The target is the regulatory protein RecX from Oceanospirillales.

Target sequence: MTEQDVLLRRAAMDLLARREHSRKELHNKLRGRAEEPEVLEQVLDRLEEDNLLSDGRFVESFVRARIGKGHGPVRIRQELQQKGIAGEECQIALEEADVDWYELARDCRQRKFGQATPVDNRDRARQMRYLQYRGFEMDAINHAIRAYQD

Starting nanobody, numbered sequentially along the chain: EVQLVESGGGLVQAGDSLRLSCTASGRTSSFRPRAWFRQAPGKEREFVSVILTLFGRTDYADSVRGRFSISADSAKNTVYLQMNSLKPEDTAVYYCAVGAPGVRYDEVRDGKYAHWGQGTQVTVSS

A model of the two together, with the target as the first chain:
């Protein structure tokens, strides 16, 4: 084991001790410390073999946190892809999370704008734009906007 | 290459409990289901239980629901099948399996499985 291997592993472990990372995210944070790119890849491979680095645990943690912030599936997918999670794995994660996106969109609208439905068409468009920015699809957005009785 | 090793089988009396383990050697993916199947003499292999380890969702064959429980320990790359209230009709060779890439939740009972263990015998006497 080289001195570079030891330093990279220690830096990786410090980051992982704070939270889960995807392989791509950890790679990006450490690439500037690696004298040779292949050494970093070997360190990350060993961390995965030791189950200290896991895209799966990262995805679980990330998705739960984003649902808690009221983010929709379009935004969560885009963010996961930026972190190096393949599209098929993103789809699996969003399906397995078993989220009621209609209810989440409704809750998100109510927290931002209050219980009252939009007062006019301009207000409706403003609220729809916000929910789209949060990553919801149009069917969930329409559900969240309409007047609704329990 | 993923290799699966089952353990924990044996001979027990009706009403007893038994826990099977399935340890994977090599890297496994949280995005692929882990399942148990069983095959009794003269019968086709049948689905028993599955765990989707990403979020921990589970499913069970109707014949074992309420009696069997599947769980996972990702740190040990191991999946467990806790079998309670065993009946003679539970007698079979139990196989663990890893789903093929892309197997979805609604396909896990009939989906393709890419890697299989060698099996462990469970025998339940009256």
């Amino acid at each position: 084991m080289t001195e570079q291997d030891v330093l990279l592993r220690r830096a990786a472990m410090d980051l992982l001790a704070r939270r889960e990372h995807s392989r791509k995210e950890l790679h990006n944070k450490l690439r500037g410390r690696a004298e040779e790119p292949e050494v970093l890849e070997q360190v990350l491979d060993r961390l995965e073999e030791d189950n200290l680095l896991s895209d799966g645990r990262f995805v679980e943690s990330f998705v739960r946190a984003r649902i808690g912030k009221g983010h929709g599936p379009v935004r969560i997918r885009q963010e996961l892809q930026q972190k190096g999670i393949a599209g098929e794995e993103c789809q699996i994660a969003l399906e397995e999370a078993d989220v009621d996106w209609y209810e989440l969109a409704r809750d998100c609208r109510q927290r931002k704008f209050g219980q009252a439905t939009p007062v006019d068409n301009r207000d409706r468009a403003r609220q729809m734009r916000y929910l789209q920015y949060r990553g919801f699809e149009m069917d969930a957005i329409n559900h969240a906007i309409r007047a609704y009785q329990d | 290459e993923v290799q699966l090793v089952e353990s924990g089988g044996g001979l027990v009396q009706a009403g007893d409990s038994l826990r099977l383990s399935c340890t994977a050697s090599g890297r496994t993916s949280s995005f692929r289901p882990r399942a148990w199947f069983r095959q009794a003499p003269g019968k086709e292999r049948e689905f028993v239980s599955v765990i989707l380890t990403l979020f921990g969702r589970t499913d069970y064959a109707d014949s074992v629901r309420g009696r069997f429980s599947i769980s996972a320990d990702s740190a040990k790359n191991t999946v467990y099948l806790q079998m309670n209230s065993l009946k003679p009709e539970d007698t079979a060779v139990y196989y663990c399996a890893v789903g093929a890439p892309g197997v979805r939740y609604d396909e896990v009972r009939d989906g393709k499985y890419a890697h299989w263990g060698q099996g462990t015998q469970v025998t339940v006497s009256s």

All structures and binding effects here are computed predictions, not measurements.

## Variant 1: L54M and G102Y

Does binding go down after L54M and G102Y?

Prediction: Yes, it goes down sharply. The binder's L54, in CDR2, rests against target G56, V59 and A93, while the backbone of G102, in CDR3, hydrogen-bonds to target E88. The variant has no reliable pose. Either longer side chain may fit poorly, and the starting design stays.

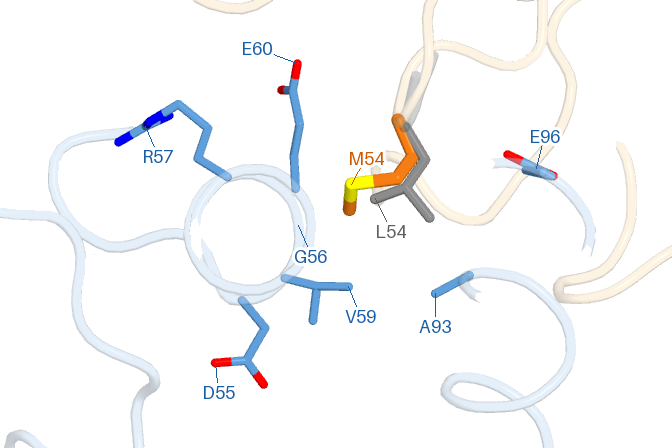
L54M overlaid on the earlier pose near target G56, V59 and A93, with the old side chain gray, the new one orange and target residues blue. Throughout, dashed lines are the polar contacts of just the one model drawn; the text goes by what most predictions agree on, which may be fewer bonds.

## Variant 2: R27Q, F31Y and P101I

Do R27Q, F31Y and P101I make the binder less effective?

Prediction: Yes, far less effective. Originally, binder R27 forms a salt bridge with target E48, F31 lies against target G56, V59, E89 and I92, and P101 grazes target E88. The variant cannot be placed with confidence. Losing a charge or burying a hydroxyl could each contribute.

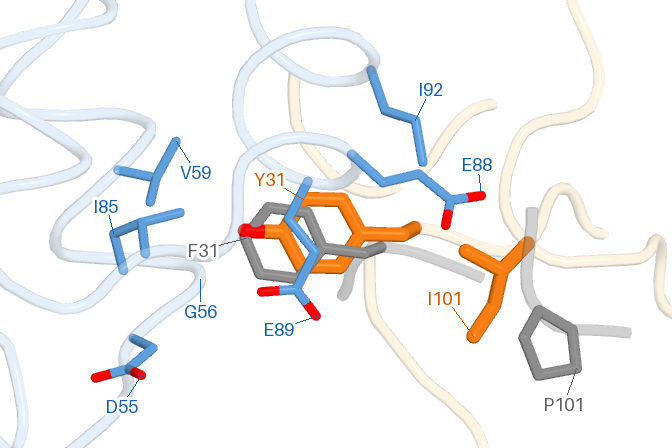
F31Y and P101I, with target G56, V59, E88, E89 and I92.

## Variant 3: F31H, L54H and G102N

Are F31H, L54H and G102N tolerated without loss of affinity?

Prediction: No, much affinity is lost. No convincing complex emerges. Polar histidines may be poor replacements for the two hydrophobic side chains covering target G56 and V59, though changing the glycine beside target E88 could also matter.

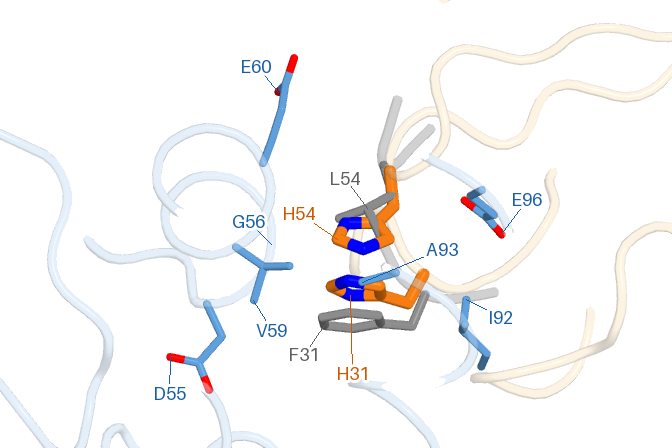
F31H and L54H overlaid on the earlier pose, near target G56, V59, I92 and A93.

## Variant 4: L52K and L54H

In which direction do L52K and L54H shift affinity?

Prediction: Downward; affinity likely drops steeply. Binder L52 normally leans on target E96, and L54 on target G56, V59 and A93. With both leucines replaced, the pose becomes uncertain, perhaps because CDR2 loses too much nonpolar surface.

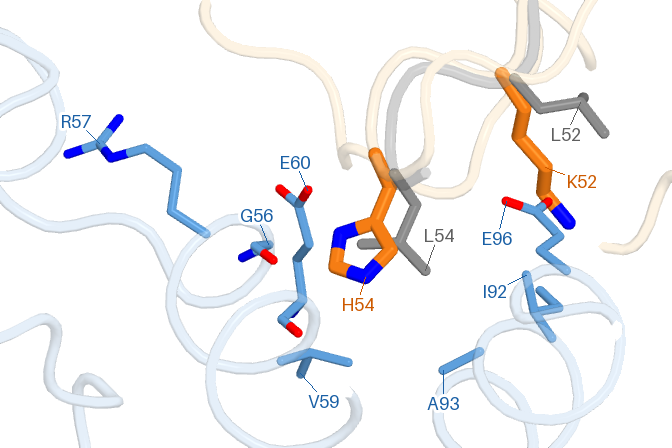
L52K and L54H overlaid on the earlier pose, near target G56, V59, A93 and E96.

## Variant 5: P101K

Does P101K favor or disfavor binding?

Prediction: It favors binding. Like the proline, the new CDR3 lysine only brushes target E88, and binder S74 loses its backbone hydrogen bond to target N51. These contacts don't explain the gain, although a positive charge may suit the acidic surroundings. P101K is carried forward.

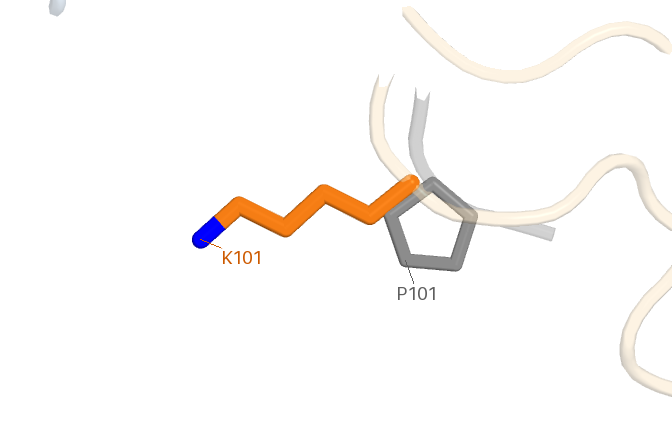
P101K, with no target residue close enough to draw.

## Variant 6: L52D

Does the L52D variant gain or lose affinity?

Prediction: It loses a great deal of affinity. In the best design so far, binder L52 sits against target E96. With aspartate there, no dependable pose is found, plausibly because a nonpolar contact gives way to repulsion between two acids.

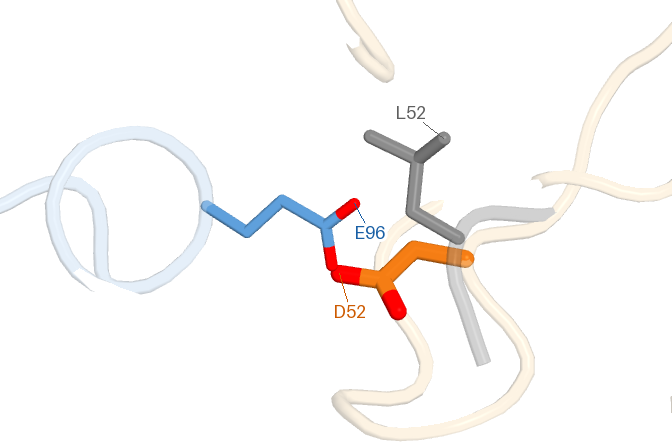
L52D overlaid on the earlier pose, beside target E96.

## Variant 7: R27K and L52I

After R27K and L52I, does binding weaken?

Prediction: Yes, it weakens greatly. Binder R27 now rests on target N51, whereas lysine forms a salt bridge with target E48 and approaches the like charge of target R23. Isoleucine keeps the leucine's contact with target E96. Either repulsion or altered branching could be responsible.

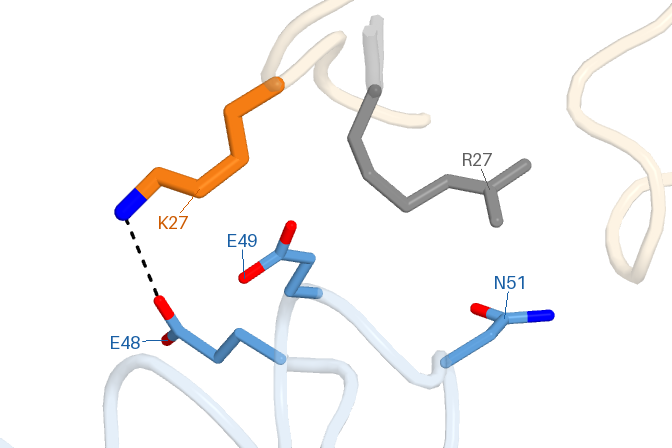
R27K, with target E48, E49 and N51.

## Variant 8: S30A, Y105R and D106S

Do S30A, Y105R and D106S render the binder less effective?

Prediction: No, more effective. Where binder Y105 hardly reaches target E95, arginine forms a salt bridge with target D98. Binder position 30 still skims target G56, and 106 has no lasting contact. Binder R57 trades its contacts with target E95, E96 and D98 for a hydrogen bond to the target's A97 backbone. The salt bridge is a plausible cause, but its effect isn't isolated. All three substitutions are kept.

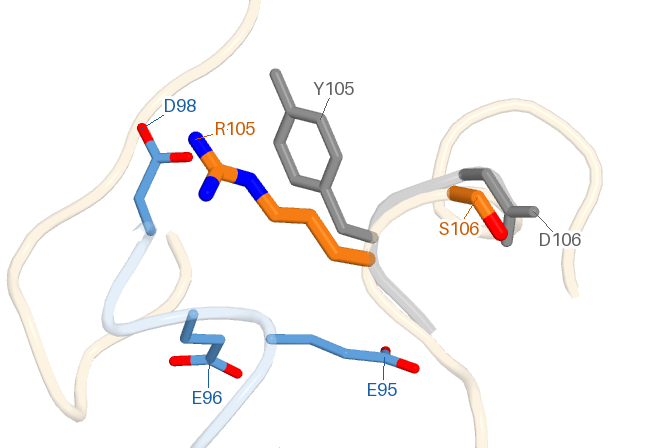
Y105R and D106S, with target E95, E96 and D98.

## Variant 9: R27K, F31N and R57H

Can the binder tolerate R27K, F31N and R57H without losing affinity?

Prediction: No, the loss is large. Beforehand, binder R27 touches target N51, F31 covers target V59 and E89, and R57 hydrogen-bonds to the target backbone at E96 and A97. Afterward, there is no trustworthy pose. The smaller side chains may fail to reach those partners.

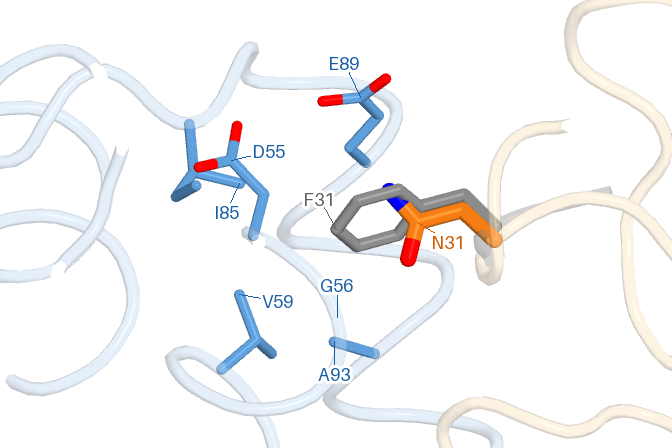
F31N overlaid on the earlier pose, near target G56, V59 and E89.

## Variant 10: A30L and L54N

Which way do A30L and L54N move affinity?

Prediction: Downward; affinity likely falls a long way. Binder A30 lightly touches target G56, and L54 contacts target G56, A93 and E96. The variant's placement is unresolved. Leucine might crowd the first site, or asparagine might be too polar for the second.

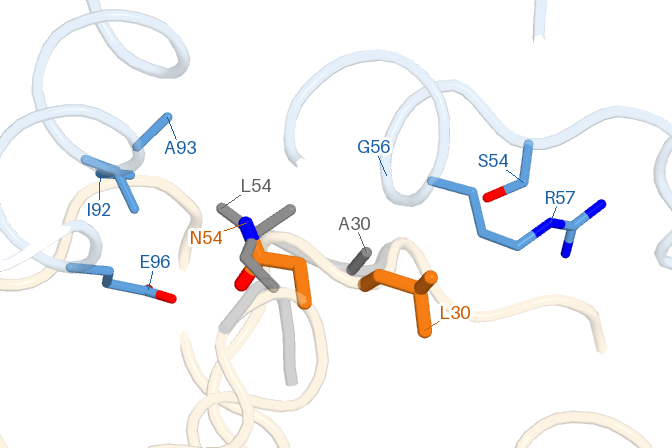
A30L and L54N overlaid on the earlier pose, near target G56, A93 and E96.

## Variant 11: F55W

Is F55W favorable or unfavorable for binding?

Prediction: It is unfavorable. The binder's F55, in CDR2, nestles among target E60, V63, R64, A93, E96 and A97, all in helices. Tryptophan hydrogen-bonds to the A93 backbone but gives up packing against R64 and A93. Binder R57 gains a salt bridge with target D98, while L54 leaves target E96. The smaller ring seems to fit better, and phenylalanine stays.

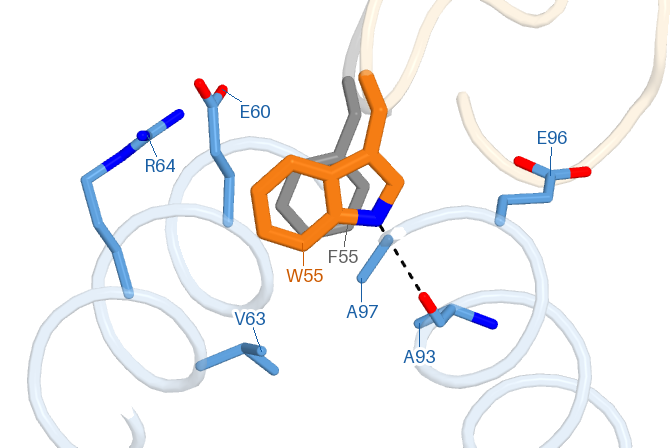
F55W among target E60, V63, R64, A93, E96 and A97.

## Variant 12: L52K

Does the binder gain or lose affinity with L52K alone?

Prediction: It loses affinity. Lysine keeps the contact with target E96 and adds a salt bridge to it, and hydrogen bonds appear elsewhere with target E49, E60 and E95. However, binder L54 loses target E96 and binder R104 loses target Q91. Leucine's fit may be worth more than the added polar bonds.

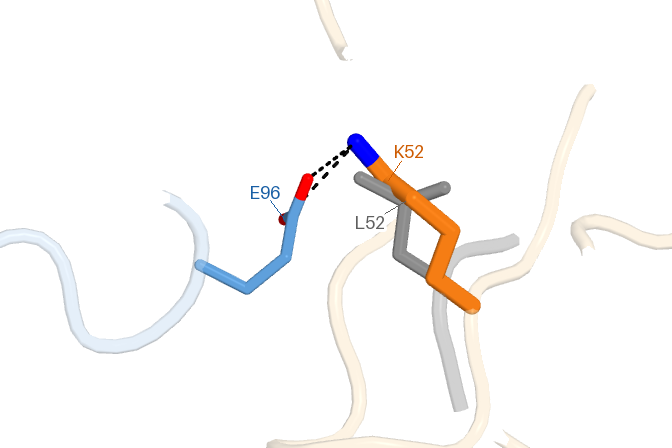
L52K beside target E96.

## Variant 13: V103T

Does binding drop after V103T?

Prediction: No, it stays about level. Valine and threonine have similar shapes, and at this CDR3 position both only graze target I92, so the hydroxyl probably has little to disturb. The best design so far keeps valine.

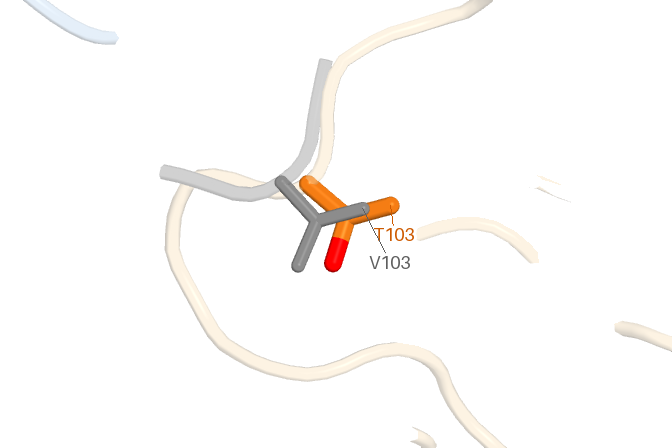
V103T, with no target residue near enough to show.

## Variant 14: T28I and D110P

Do T28I and D110P leave the binder less effective?

Prediction: No, more effective. Neither position steadily touches the target before or after, so the effect is presumably indirect, perhaps through loop shape. Binder F55 gains a backbone hydrogen bond to target E60, R57 settles against target E96, and R104 swaps contact with target Q91 for a salt bridge with E88. Binder L54 loses target E96, and R105 loses its bridge to target D98. Both substitutions are carried forward.

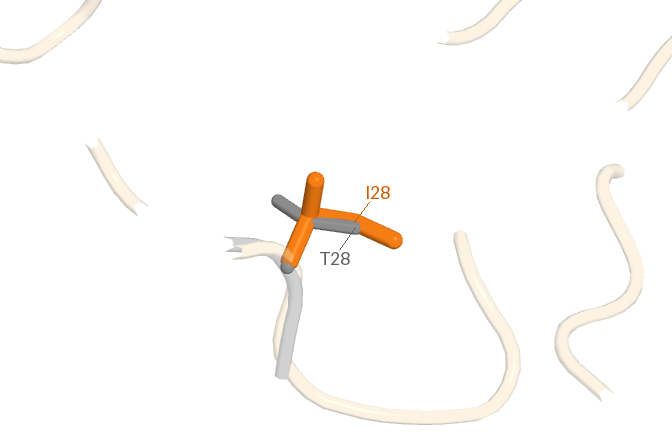
T28I, with no target residue within drawing range.

## Variant 15: R57K

Is R57K tolerated without loss of affinity?

Prediction: Yes, with affinity essentially unchanged. The binder's arginine lies against target E96 and hydrogen-bonds to the backbone of E96 and A97. Lysine keeps only the E96 bond but adds a salt bridge with target D98, while binder F31 picks up target I92. The trade appears even, and arginine stays.

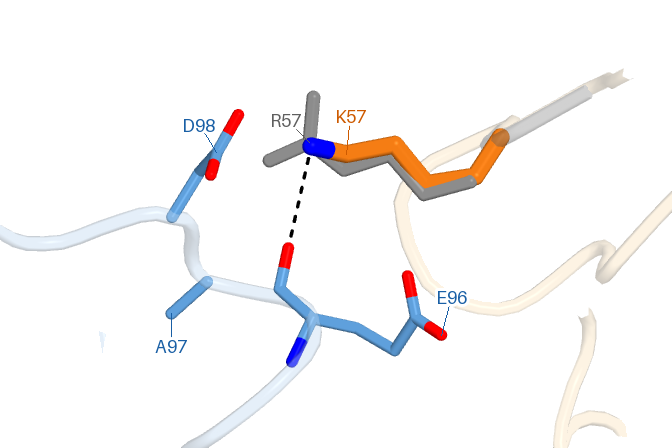
R57K, with target E96, A97 and D98.

## Variant 16: L52F and G102K

In which direction does affinity move with L52F and G102K?

Prediction: Downward; affinity likely drops sharply. Phenylalanine still touches target E96, while binder position 102 goes from brushing target E88 and I92 to brushing only E88. Binder F55 and R57 lose their hydrogen bonds to target E60, E96 and A97, suggesting that bulk at one or both sites displaces CDR2.

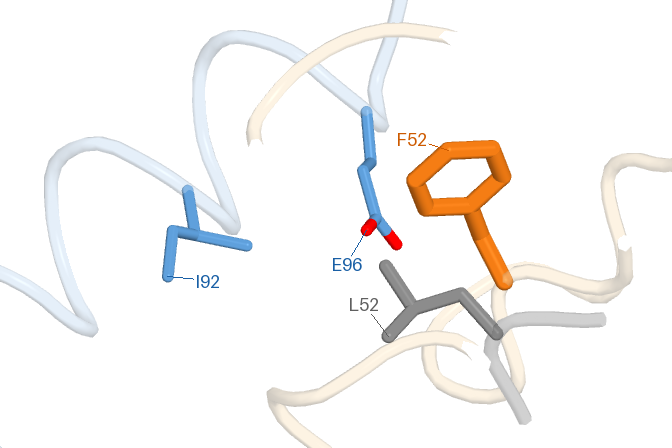
L52F, with target I92 and E96.

## Variant 17: I28T and K101P

Do I28T and K101P favor or disfavor binding?

Prediction: They do neither to any clear degree. Both restore starting residues, and neither position holds a steady target contact before or after. I28 and K101 thus look dispensable together here, which hints that D110P matters more than T28I. The best design so far is unchanged.

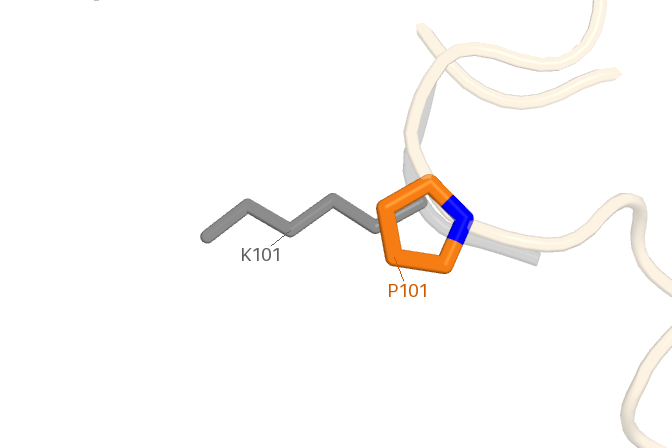
K101P, with no target residue close enough to appear.

## What RecX wants from a binder

The overall best design carries T28I, S30A, P101K, Y105R, D106S and D110P. It is predicted to bind far better than the start, with a confidently modeled interface.

Its sequence: EVQLVESGGGLVQAGDSLRLSCTASGRISAFRPRAWFRQAPGKEREFVSVILTLFGRTDYADSVRGRFSISADSAKNTVYLQMNSLKPEDTAVYYCAVGAKGVRRSEVRPGKYAHWGQGTQVTVSS

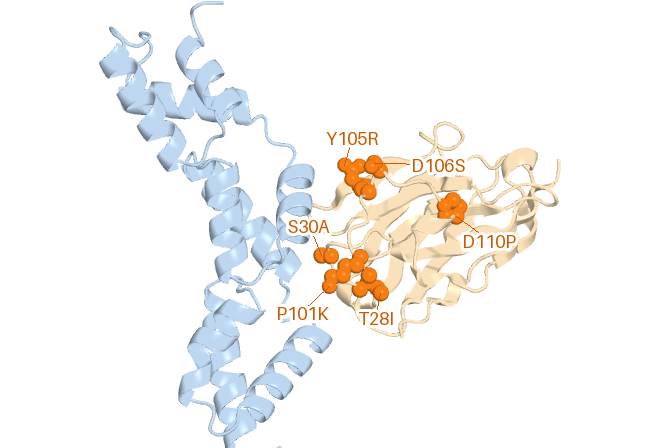
The final complex, with the target pale blue, the binder pale orange and side chains that differ from the start as orange spheres.

The predictions favor a hydrophobic center laid against the target's helices: binder F31 and L54 over target G56 and V59, F55 among target V63, R64, A93 and A97, and L52 against target E96. Single substitutions support phenylalanine over tryptophan at 55, and leucine over either charge at 52. The case for keeping F31 and L54 rests on combined substitutions.

Around that center, they favor positive side chains facing the acidic surface. Binder R104 pairs with target E88 and E95, and R105 with target E96. Either arginine or lysine at binder 57 reaches the target's E96 backbone, while binder R27 hydrogen-bonds to target N51.

The predictions argue against an acid at binder 52, extra bulk at 55 and, less certainly, polar residues at 31 and 54. An added salt bridge or hydrogen bond does not guarantee a gain: the predicted improvements all come from changes outside the hydrophobic center.